Changing a nanobody against an Xre/MbcA/ParS-like antitoxin domain

The starting design is a 121-residue nanobody set against an antitoxin Xre/MbcA/ParS-like toxin-binding domain-containing protein from Actinomycetes. All structures and effects on binding described here come from computation, and none has been measured.

Target sequence: MSLAPGGPRHRTDSVMIDTADIVRELNDLLTPRIVAGMAGKKDPGQARKWANGSLAVPPPEQERLRFAYDLLKQIESAHRRSVAQAWAITVNPRLGYTTPVKAIREERFNEAAAAMRALLEEAYDG

Starting nanobody: QVQLQESGGGLVQAGGSLRLSCAASRSGSIIILMNWYRQPPGMQRELVATIIDLGITTYADSVKGRFTISRDRARNTVYLQMNSLKPEDTGVYYCNALAQNPISGSLKFYWGQGTQVTVSS

The two are predicted to dock like this:
Amino acid sequence: MSLAPGGPRHRTDSVMIDTADIVRELNDLLTPRIVAGMAGKKDPGQARKWANGSLAVPPPEQERLRFAYDLLKQIESAHRRSVAQAWAITVNPRLGYTTPVKAIREERFNEAAAAMRALLEEAYDG
Amino acid sequence: QVQLQESGGGLVQAGGSLRLSCAASRSGSIIILMNWYRQPPGMQRELVATIIDLGITTYADSVKGRFTISRDRARNTVYLQMNSLKPEDTGVYYCNALAQNPISGSLKFYWGQGTQVTVSS
Repeated sequence: MSLAPGGPRHRTDSVMIDTADIVRELNDLLTPRIVAGMAGKKDPGQARKWANGSLAVPPPEQERLRFAYDLLKQIESAHRRSVAQAWAITVNPRLGYTTPVKAIREERFNEAAAAMRALLEEAYDG
Repeated sequence: QVQLQESGGGLVQAGGSLRLSCAASRSGSIIILMNWYRQPPGMQRELVATIIDLGITTYADSVKGRFTISRDRARNTVYLQMNSLKPEDTGVYYCNALAQNPISGSLKFYWGQGTQVTVSS
């Protein structure tokens, strides 16, 4: 972690990154099908077009995707890629036994952030 | 709490095969991923393979193409099929799970006690 000491890491990371690059990384992490679904779309082709820049991401979808990116990158940084992947697609009791990707699709951002913080505070050996 | 029990280790000739098993205790905890680690003699533990829900698997470069991780959900058991074994695969193999408390949502890693794999040249 990686930015200047003492800076507001979460607010600036995704804002500084182009939306197409964010979607490309999300597609690599979760697949286009899950990324499209998280943004409320049925067609994985939308996530692919967003990633290559041939389609603009509308503001509500962009909010969901940037939120997801910030959360998953924090988990990846604290642990590793597979932990972020598994967390995103596994039912979570803090989310009423829905998955984090579903919670983000439903714009339950505060609940998803709280569930992520619980992971970052508790997941260690022993 | 999750308890993990490995089995299937042993002595094998180079080029041979072994299948490791890891049985997870029945608990209320939600297992979100399972890992195999190994500890070669005199070295630090290293991640070998991971399996998550939806069947997504990943492997260390040194075992890719030779090892396969799989899960039997009915038996709550994870397997590591190890083919084309080499002397450098020698070590203690540990099963590891990341599991979530079903009430609090707290996440912790749990470890088995390990099973010895020795590959003779």

Residues are numbered sequentially along each chain, not by an antibody scheme. The nanobody's CDR1 and CDR2 lie along the target helix carrying Val83, Ala86 and Trp87, while its Asn35 and Tyr37 hydrogen-bond to target Arg80. CDR3 reaches the target loop from Asn92 to Tyr97 and the stretch from Leu119 to Asp125. Each round changes the nanobody and is compared with the reference, the best design so far.

Round 1 makes Asp53Asn/Leu54Asp in CDR2, and computed binding goes down. Leu54 rests against target Ile89, which Asp53 only grazes, and the variant cannot be placed reliably. Putting a charge beside a nonpolar side chain may be costly, but the two changes cannot be judged separately.

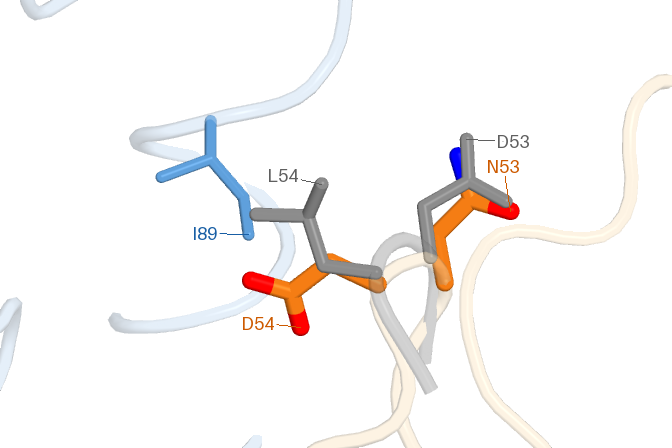
Asp53Asn/Leu54Asp near target Ile89, with old side chains in gray, new ones in orange and target residues in blue. Throughout, dashed lines are the polar contacts of just the one model drawn; the description keeps to bonds found in a majority of the models.

Round 2 tries Thr50Trp in CDR2, and the predicted effect is strongly negative. The small threonine lightly touches target Ser82, whereas the tryptophan variant has no dependable binding position. A bulky ring system probably does not fit here.

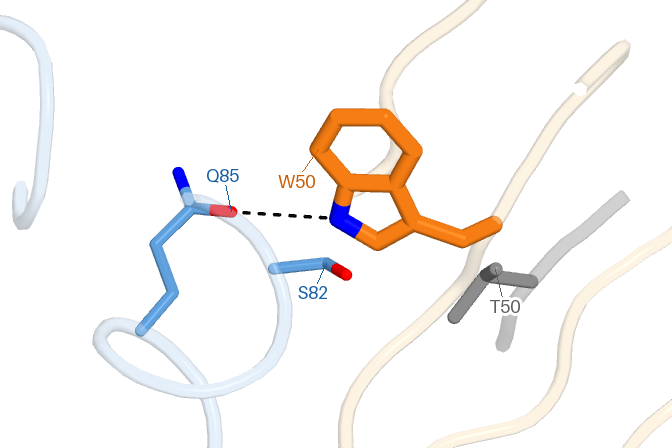
Thr50Trp with target Ser82 and Gln85.

With Asn35Met at the end of CDR1, round 3 leaves computed binding about level. Methionine lies against target Arg80 instead of hydrogen-bonding to it. Elsewhere, the nanobody gains contact with target Ser82 and Val83 and loses some with Ala86 and Pro93, so the trades may cancel. The starting design remains the reference.

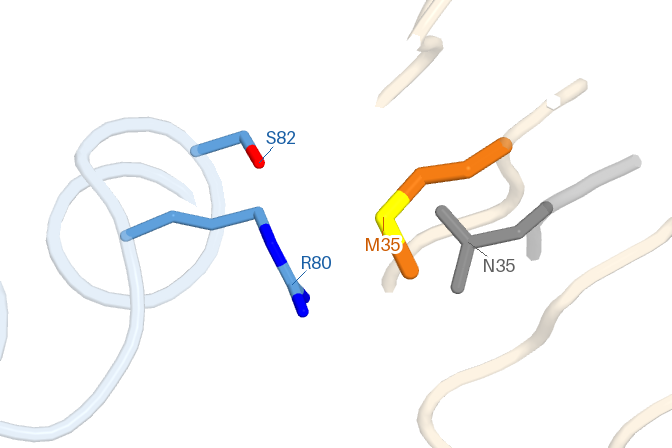
Asn35Met with target Arg80 and Ser82.

Round 4 introduces Asp53Trp in CDR2, which is predicted to bind worse. The aspartate has only a glancing contact with target Ile89, and the variant's placement is uncertain. Contacts do not explain the loss, though the aspartate may help shape its own loop.

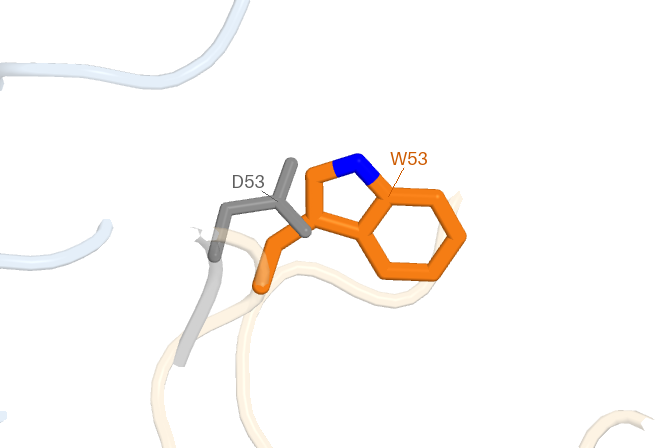
Asp53Trp, with no target residue close enough to be drawn.

In round 5, Leu98Phe/Ser106Phe in CDR3 has a negative predicted effect. Leu98 touches target Val83 and Ser106 skims Glu122, but with both rings present no convincing complex emerges. Either could be too bulky for its position.

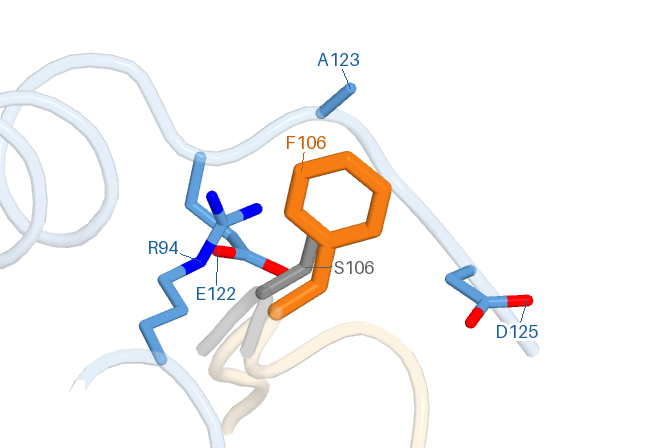
Ser106Phe with target Arg94, Glu122, Ala123 and Asp125.

Round 6 pairs CDR1 and CDR3 changes in Leu33Ile/Ser106Ile, and computed binding goes down sharply. Leu33 sits against target Val83 and Ala86, and Ser106 is at the fringe near Glu122. The variant yields no trustworthy arrangement. Isoleucine branches close to the backbone, which might disturb either site, but the cause is unresolved.

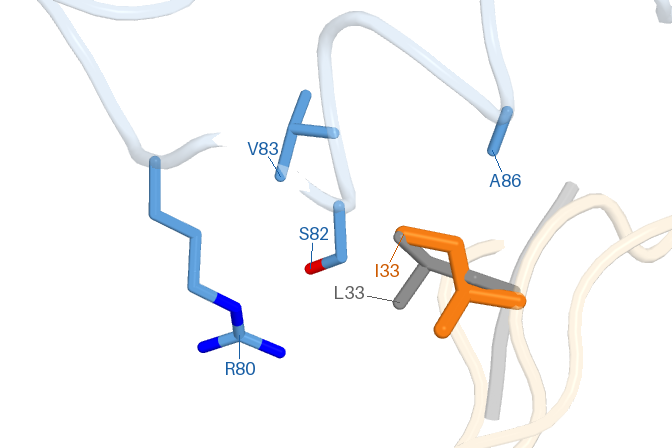
Leu33Ile with target Arg80, Ser82, Val83 and Ala86.

Round 7 places Gly105Asp in CDR3, and the design is predicted to bind worse. The glycine brushes target Pro93 and Arg94, and the aspartate variant finds no well-defined position despite the nearby positive charge. Glycine permits backbone angles that other residues resist, and this loop may need them.

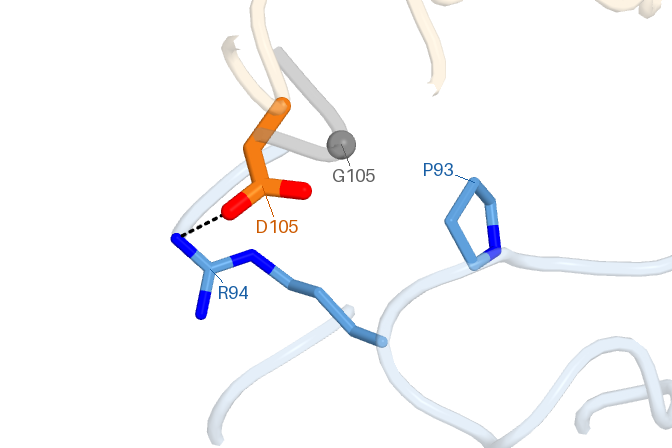
Gly105Asp with target Pro93 and Arg94.

Round 8 combines Ile32Leu/Ile56Asp, in CDR1 and CDR2, and computed binding goes up greatly. Leu32 covers the same target residues as the isoleucine: Ala86, Trp87 and Thr90. Asp56 just reaches target Gln85, where Ile56 has no lasting contact. Nanobody Thr50 also gains a hydrogen bond to target Arg80, and Gly105 a backbone one to Arg94. The whole nanobody may be better seated, though neither change can be credited alone. Both enter the reference.

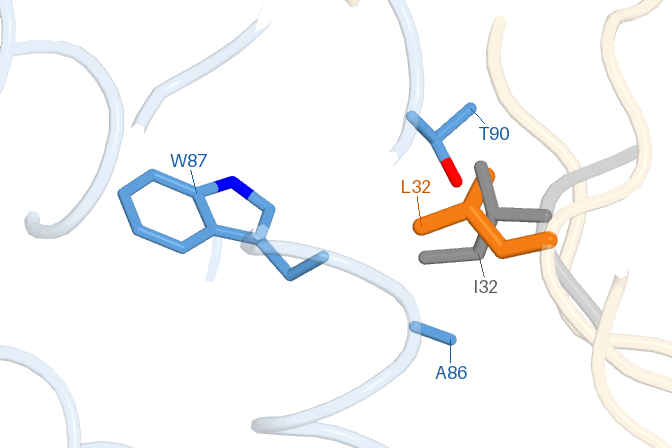
Ile32Leu with target Ala86, Trp87 and Thr90.

For Thr50Asp in CDR2, round 9 gives a positive predicted effect. The threonine's hydrogen bond to target Arg80 becomes a salt bridge, and the aspartate also hydrogen-bonds to Ser82. Nanobody Tyr37 bonds to Arg80 as Asn35 lets go, Leu54 reaches target Ile34, and Leu33 loses Ser82. A compact negative side chain appears to suit this polar spot, which fits the result with tryptophan. Asp50 is carried forward.

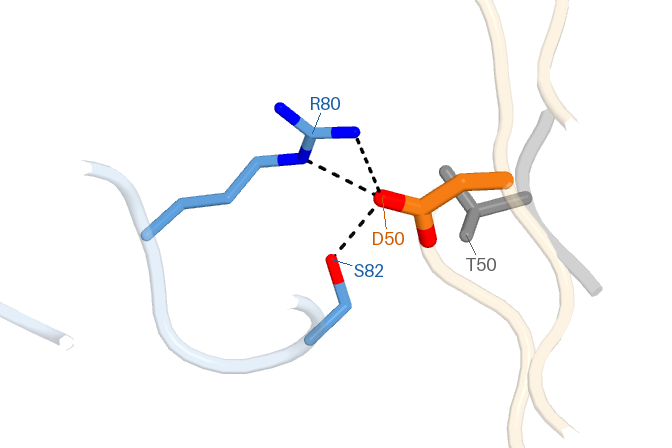
Thr50Asp with target Arg80 and Ser82.

Round 10 makes Leu107Tyr in CDR3, which is predicted to bind better. The leucine touches target Leu119 and forms a backbone hydrogen bond to Glu122. Tyrosine keeps both, extends against Trp87, Ala118 and Ala123, and hydrogen-bonds to Trp87 and Asn92. Its ring probably fills the space more fully while its hydroxyl finds polar partners. Nanobody Leu33 and Asn35 recover their lost contacts, although Leu32 leaves target Ala86. This becomes the reference.

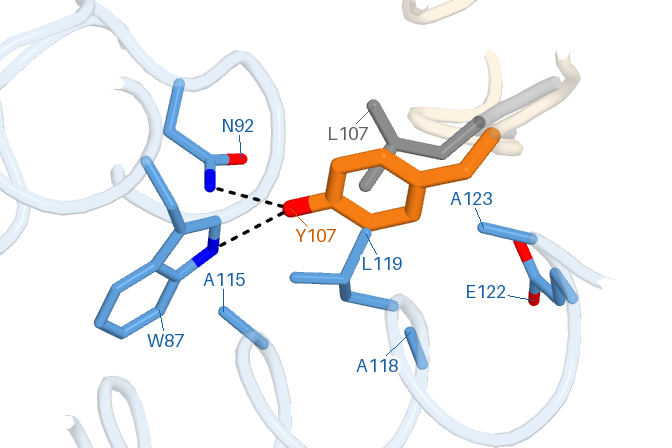
Leu107Tyr with target Trp87, Asn92, Ala118, Leu119, Glu122 and Ala123.

Round 11 tests Ile31Met/Leu54Asn, in CDR1 and CDR2, with little predicted effect. Either residue at position 31 only grazes target Thr90. Asn54 keeps the leucine's contact with Ile89 but not Ile34, and the nanobody's Tyr37 and Asp56 lose hydrogen bonds to target Arg80 and Gln85. Position 54 seems to tolerate a neutral polar residue, at least in this pairing. Neither change is kept.

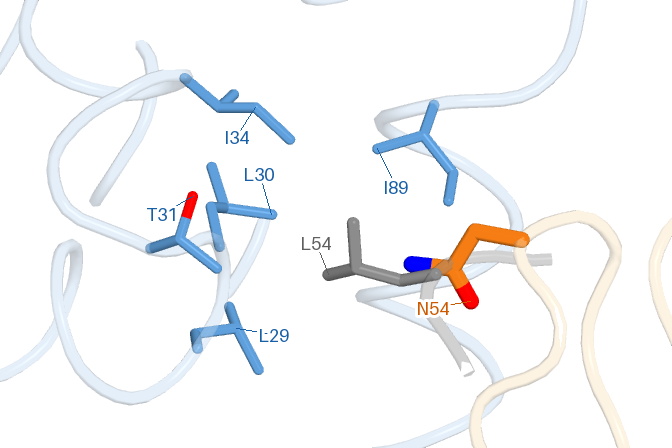
Leu54Asn with target Leu29, Leu30, Thr31, Ile34 and Ile89.

Round 12 applies Gly105Asp to the current reference, and computed binding goes down. The backbone hydrogen bond to target Arg94 survives, and the aspartate leans against that arginine without forming a salt bridge. The contacts show no obvious loss, so the cost may again lie in the shape of CDR3.

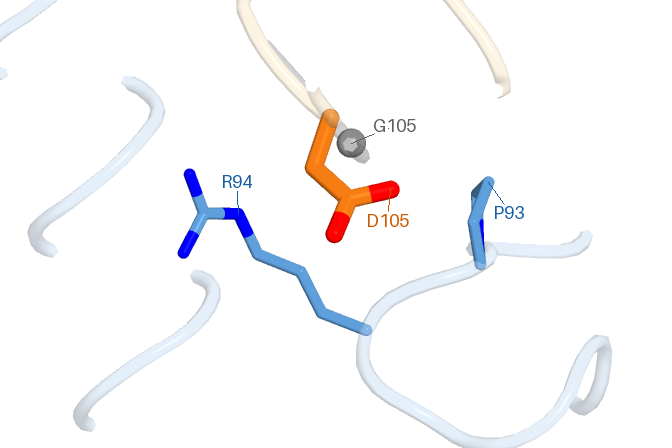
Gly105Asp with target Pro93 and Arg94.

In round 13, Leu33Val in CDR1 is predicted to bind about as well as the reference. Leucine spans target Ser82, Val83 and Ala86, while the shorter valine meets only Val83, and a few other contacts lapse. Nonpolar cover for Val83 may be enough. Since valine also branches near the backbone, that feature of position 33 alone is unlikely to explain round 6. Leu33 stays.

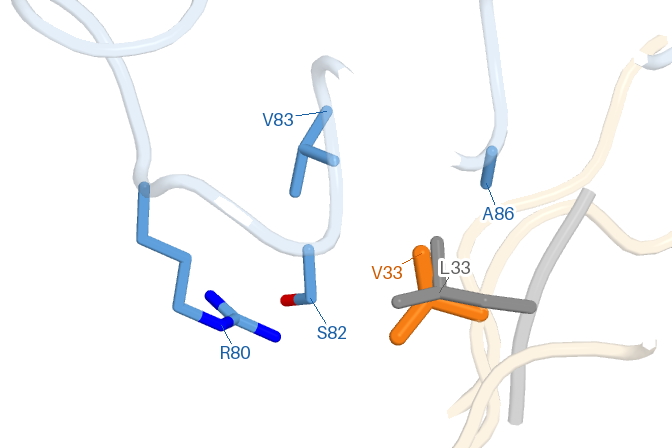
Leu33Val with target Arg80, Ser82, Val83 and Ala86.

Round 14 puts Leu33Ser at the same position, and the design is predicted to bind far worse. Serine hydrogen-bonds to target Arg80 but gives up the leucine's contacts along the helix, and nanobody Tyr37 loses its own bond to Arg80. Nanobody Leu32 and Leu98 pick up target Ala86 and Val83, apparently without compensating. Set beside valine, this suggests that nonpolar character matters here.

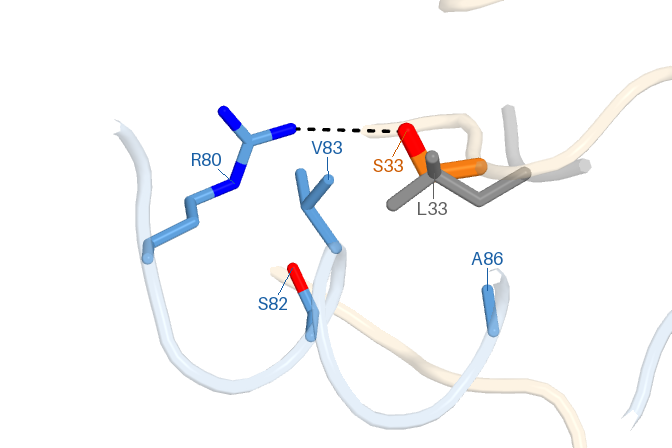
Leu33Ser with target Arg80, Ser82, Val83 and Ala86.

Round 15 makes Asn101Thr/Phe109Tyr in CDR3, and computed binding hardly moves. Position 101 stays in faint contact with target Pro93. The ring at 109 keeps Ala123 and exchanges His79 for Tyr124 and Asp125. Nanobody Ile30 and Thr58 gain contacts with target Val91 and Ser82, while Tyr37 loses Arg80. These exchanges seem to balance, and the reference stands.

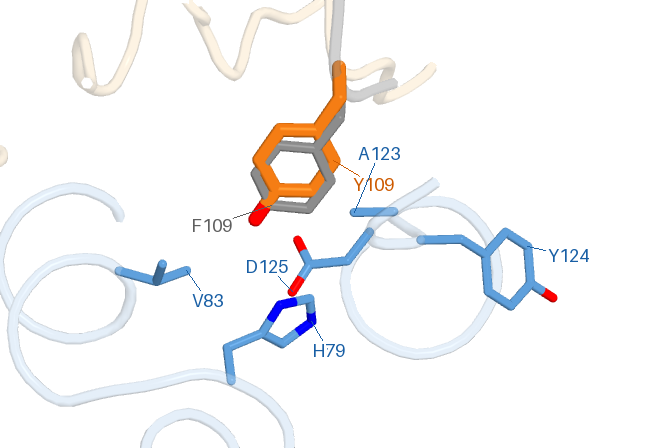
Phe109Tyr with target His79, Val83, Ala123, Tyr124 and Asp125.

With Ile52His/Ser106Asp, in CDR2 and CDR3, the predicted effect in round 16 is negative. Ile52 covers target Ser82, Gln85 and Ala86, of which histidine retains only Ala86. Where Ser106 skims target Arg94 and Glu122, aspartate forms a salt bridge with the first but sits near the like charge of the second. Nanobody Tyr107 also loses its backbone bond to Glu122. Poorer packing, charge repulsion or both could be responsible.

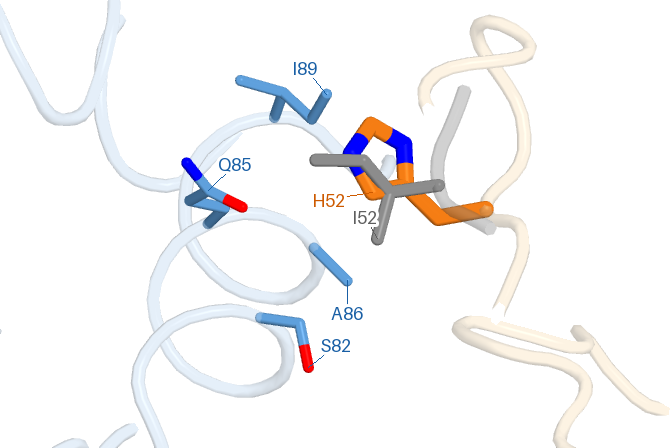
Ile52His with target Ser82, Gln85, Ala86 and Ile89.

Round 17 tries Ser106Gly in CDR3, and the predicted effect is neutral. Like serine, glycine makes only marginal contact with target Arg94 and Glu122, so the serine side chain probably contributes little. The change is not adopted.

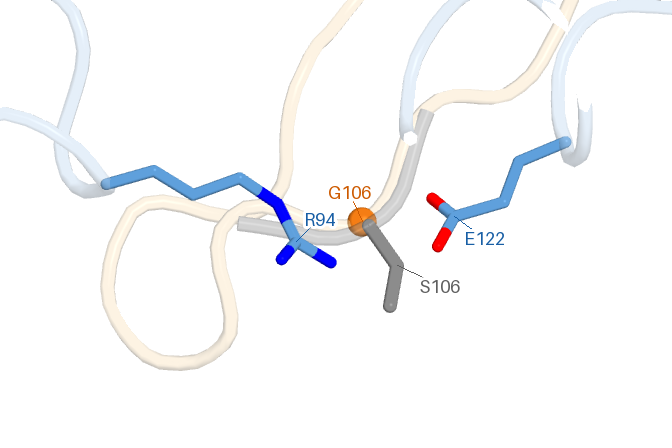
Ser106Gly with target Arg94 and Glu122.

The best design overall is the one from round 10, carrying Ile32Leu/Thr50Asp/Ile56Asp/Leu107Tyr. It is predicted to bind far better than the start, and its interface is modelled with confidence.

Final nanobody: QVQLQESGGGLVQAGGSLRLSCAASRSGSIILLMNWYRQPPGMQRELVADIIDLGDTTYADSVKGRFTISRDRARNTVYLQMNSLKPEDTGVYYCNALAQNPISGSYKFYWGQGTQVTVSS

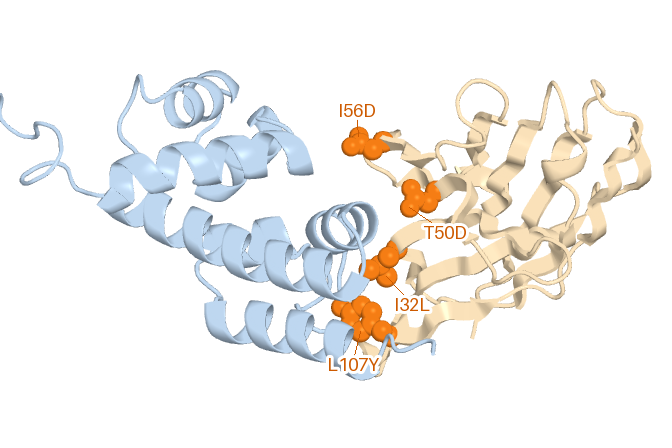
The whole final complex, with the target in pale blue, the nanobody in pale orange and side chains that differ from the start as orange spheres.

Against this target, the predictions favor nonpolar cover along the helix from Val83 to Ile89, supplied by the nanobody's Leu32, Leu33, Ile52 and Leu54, with valine tolerated at 33. They favor a small acidic residue at nanobody position 50 to engage target Arg80 and Ser82, with Asn35 and Tyr37 also bonding to the arginine. At 107 they favor tyrosine, which both fills the space between target Trp87 and Leu119 and forms hydrogen bonds. Leu32 and Asp56, the latter bonding to target Gln85, are supported only as a pair. In CDR3, Gln100, Pro102 and Gly105 hold the target's Asn92 to Tyr97 loop through hydrogen bonds.

The predictions disfavor tryptophan at nanobody positions 50 and 53, serine at 33, and aspartate in place of Gly105. A small neutral residue is the safer choice at 106, although the bulky and acidic alternatives appear only alongside other changes.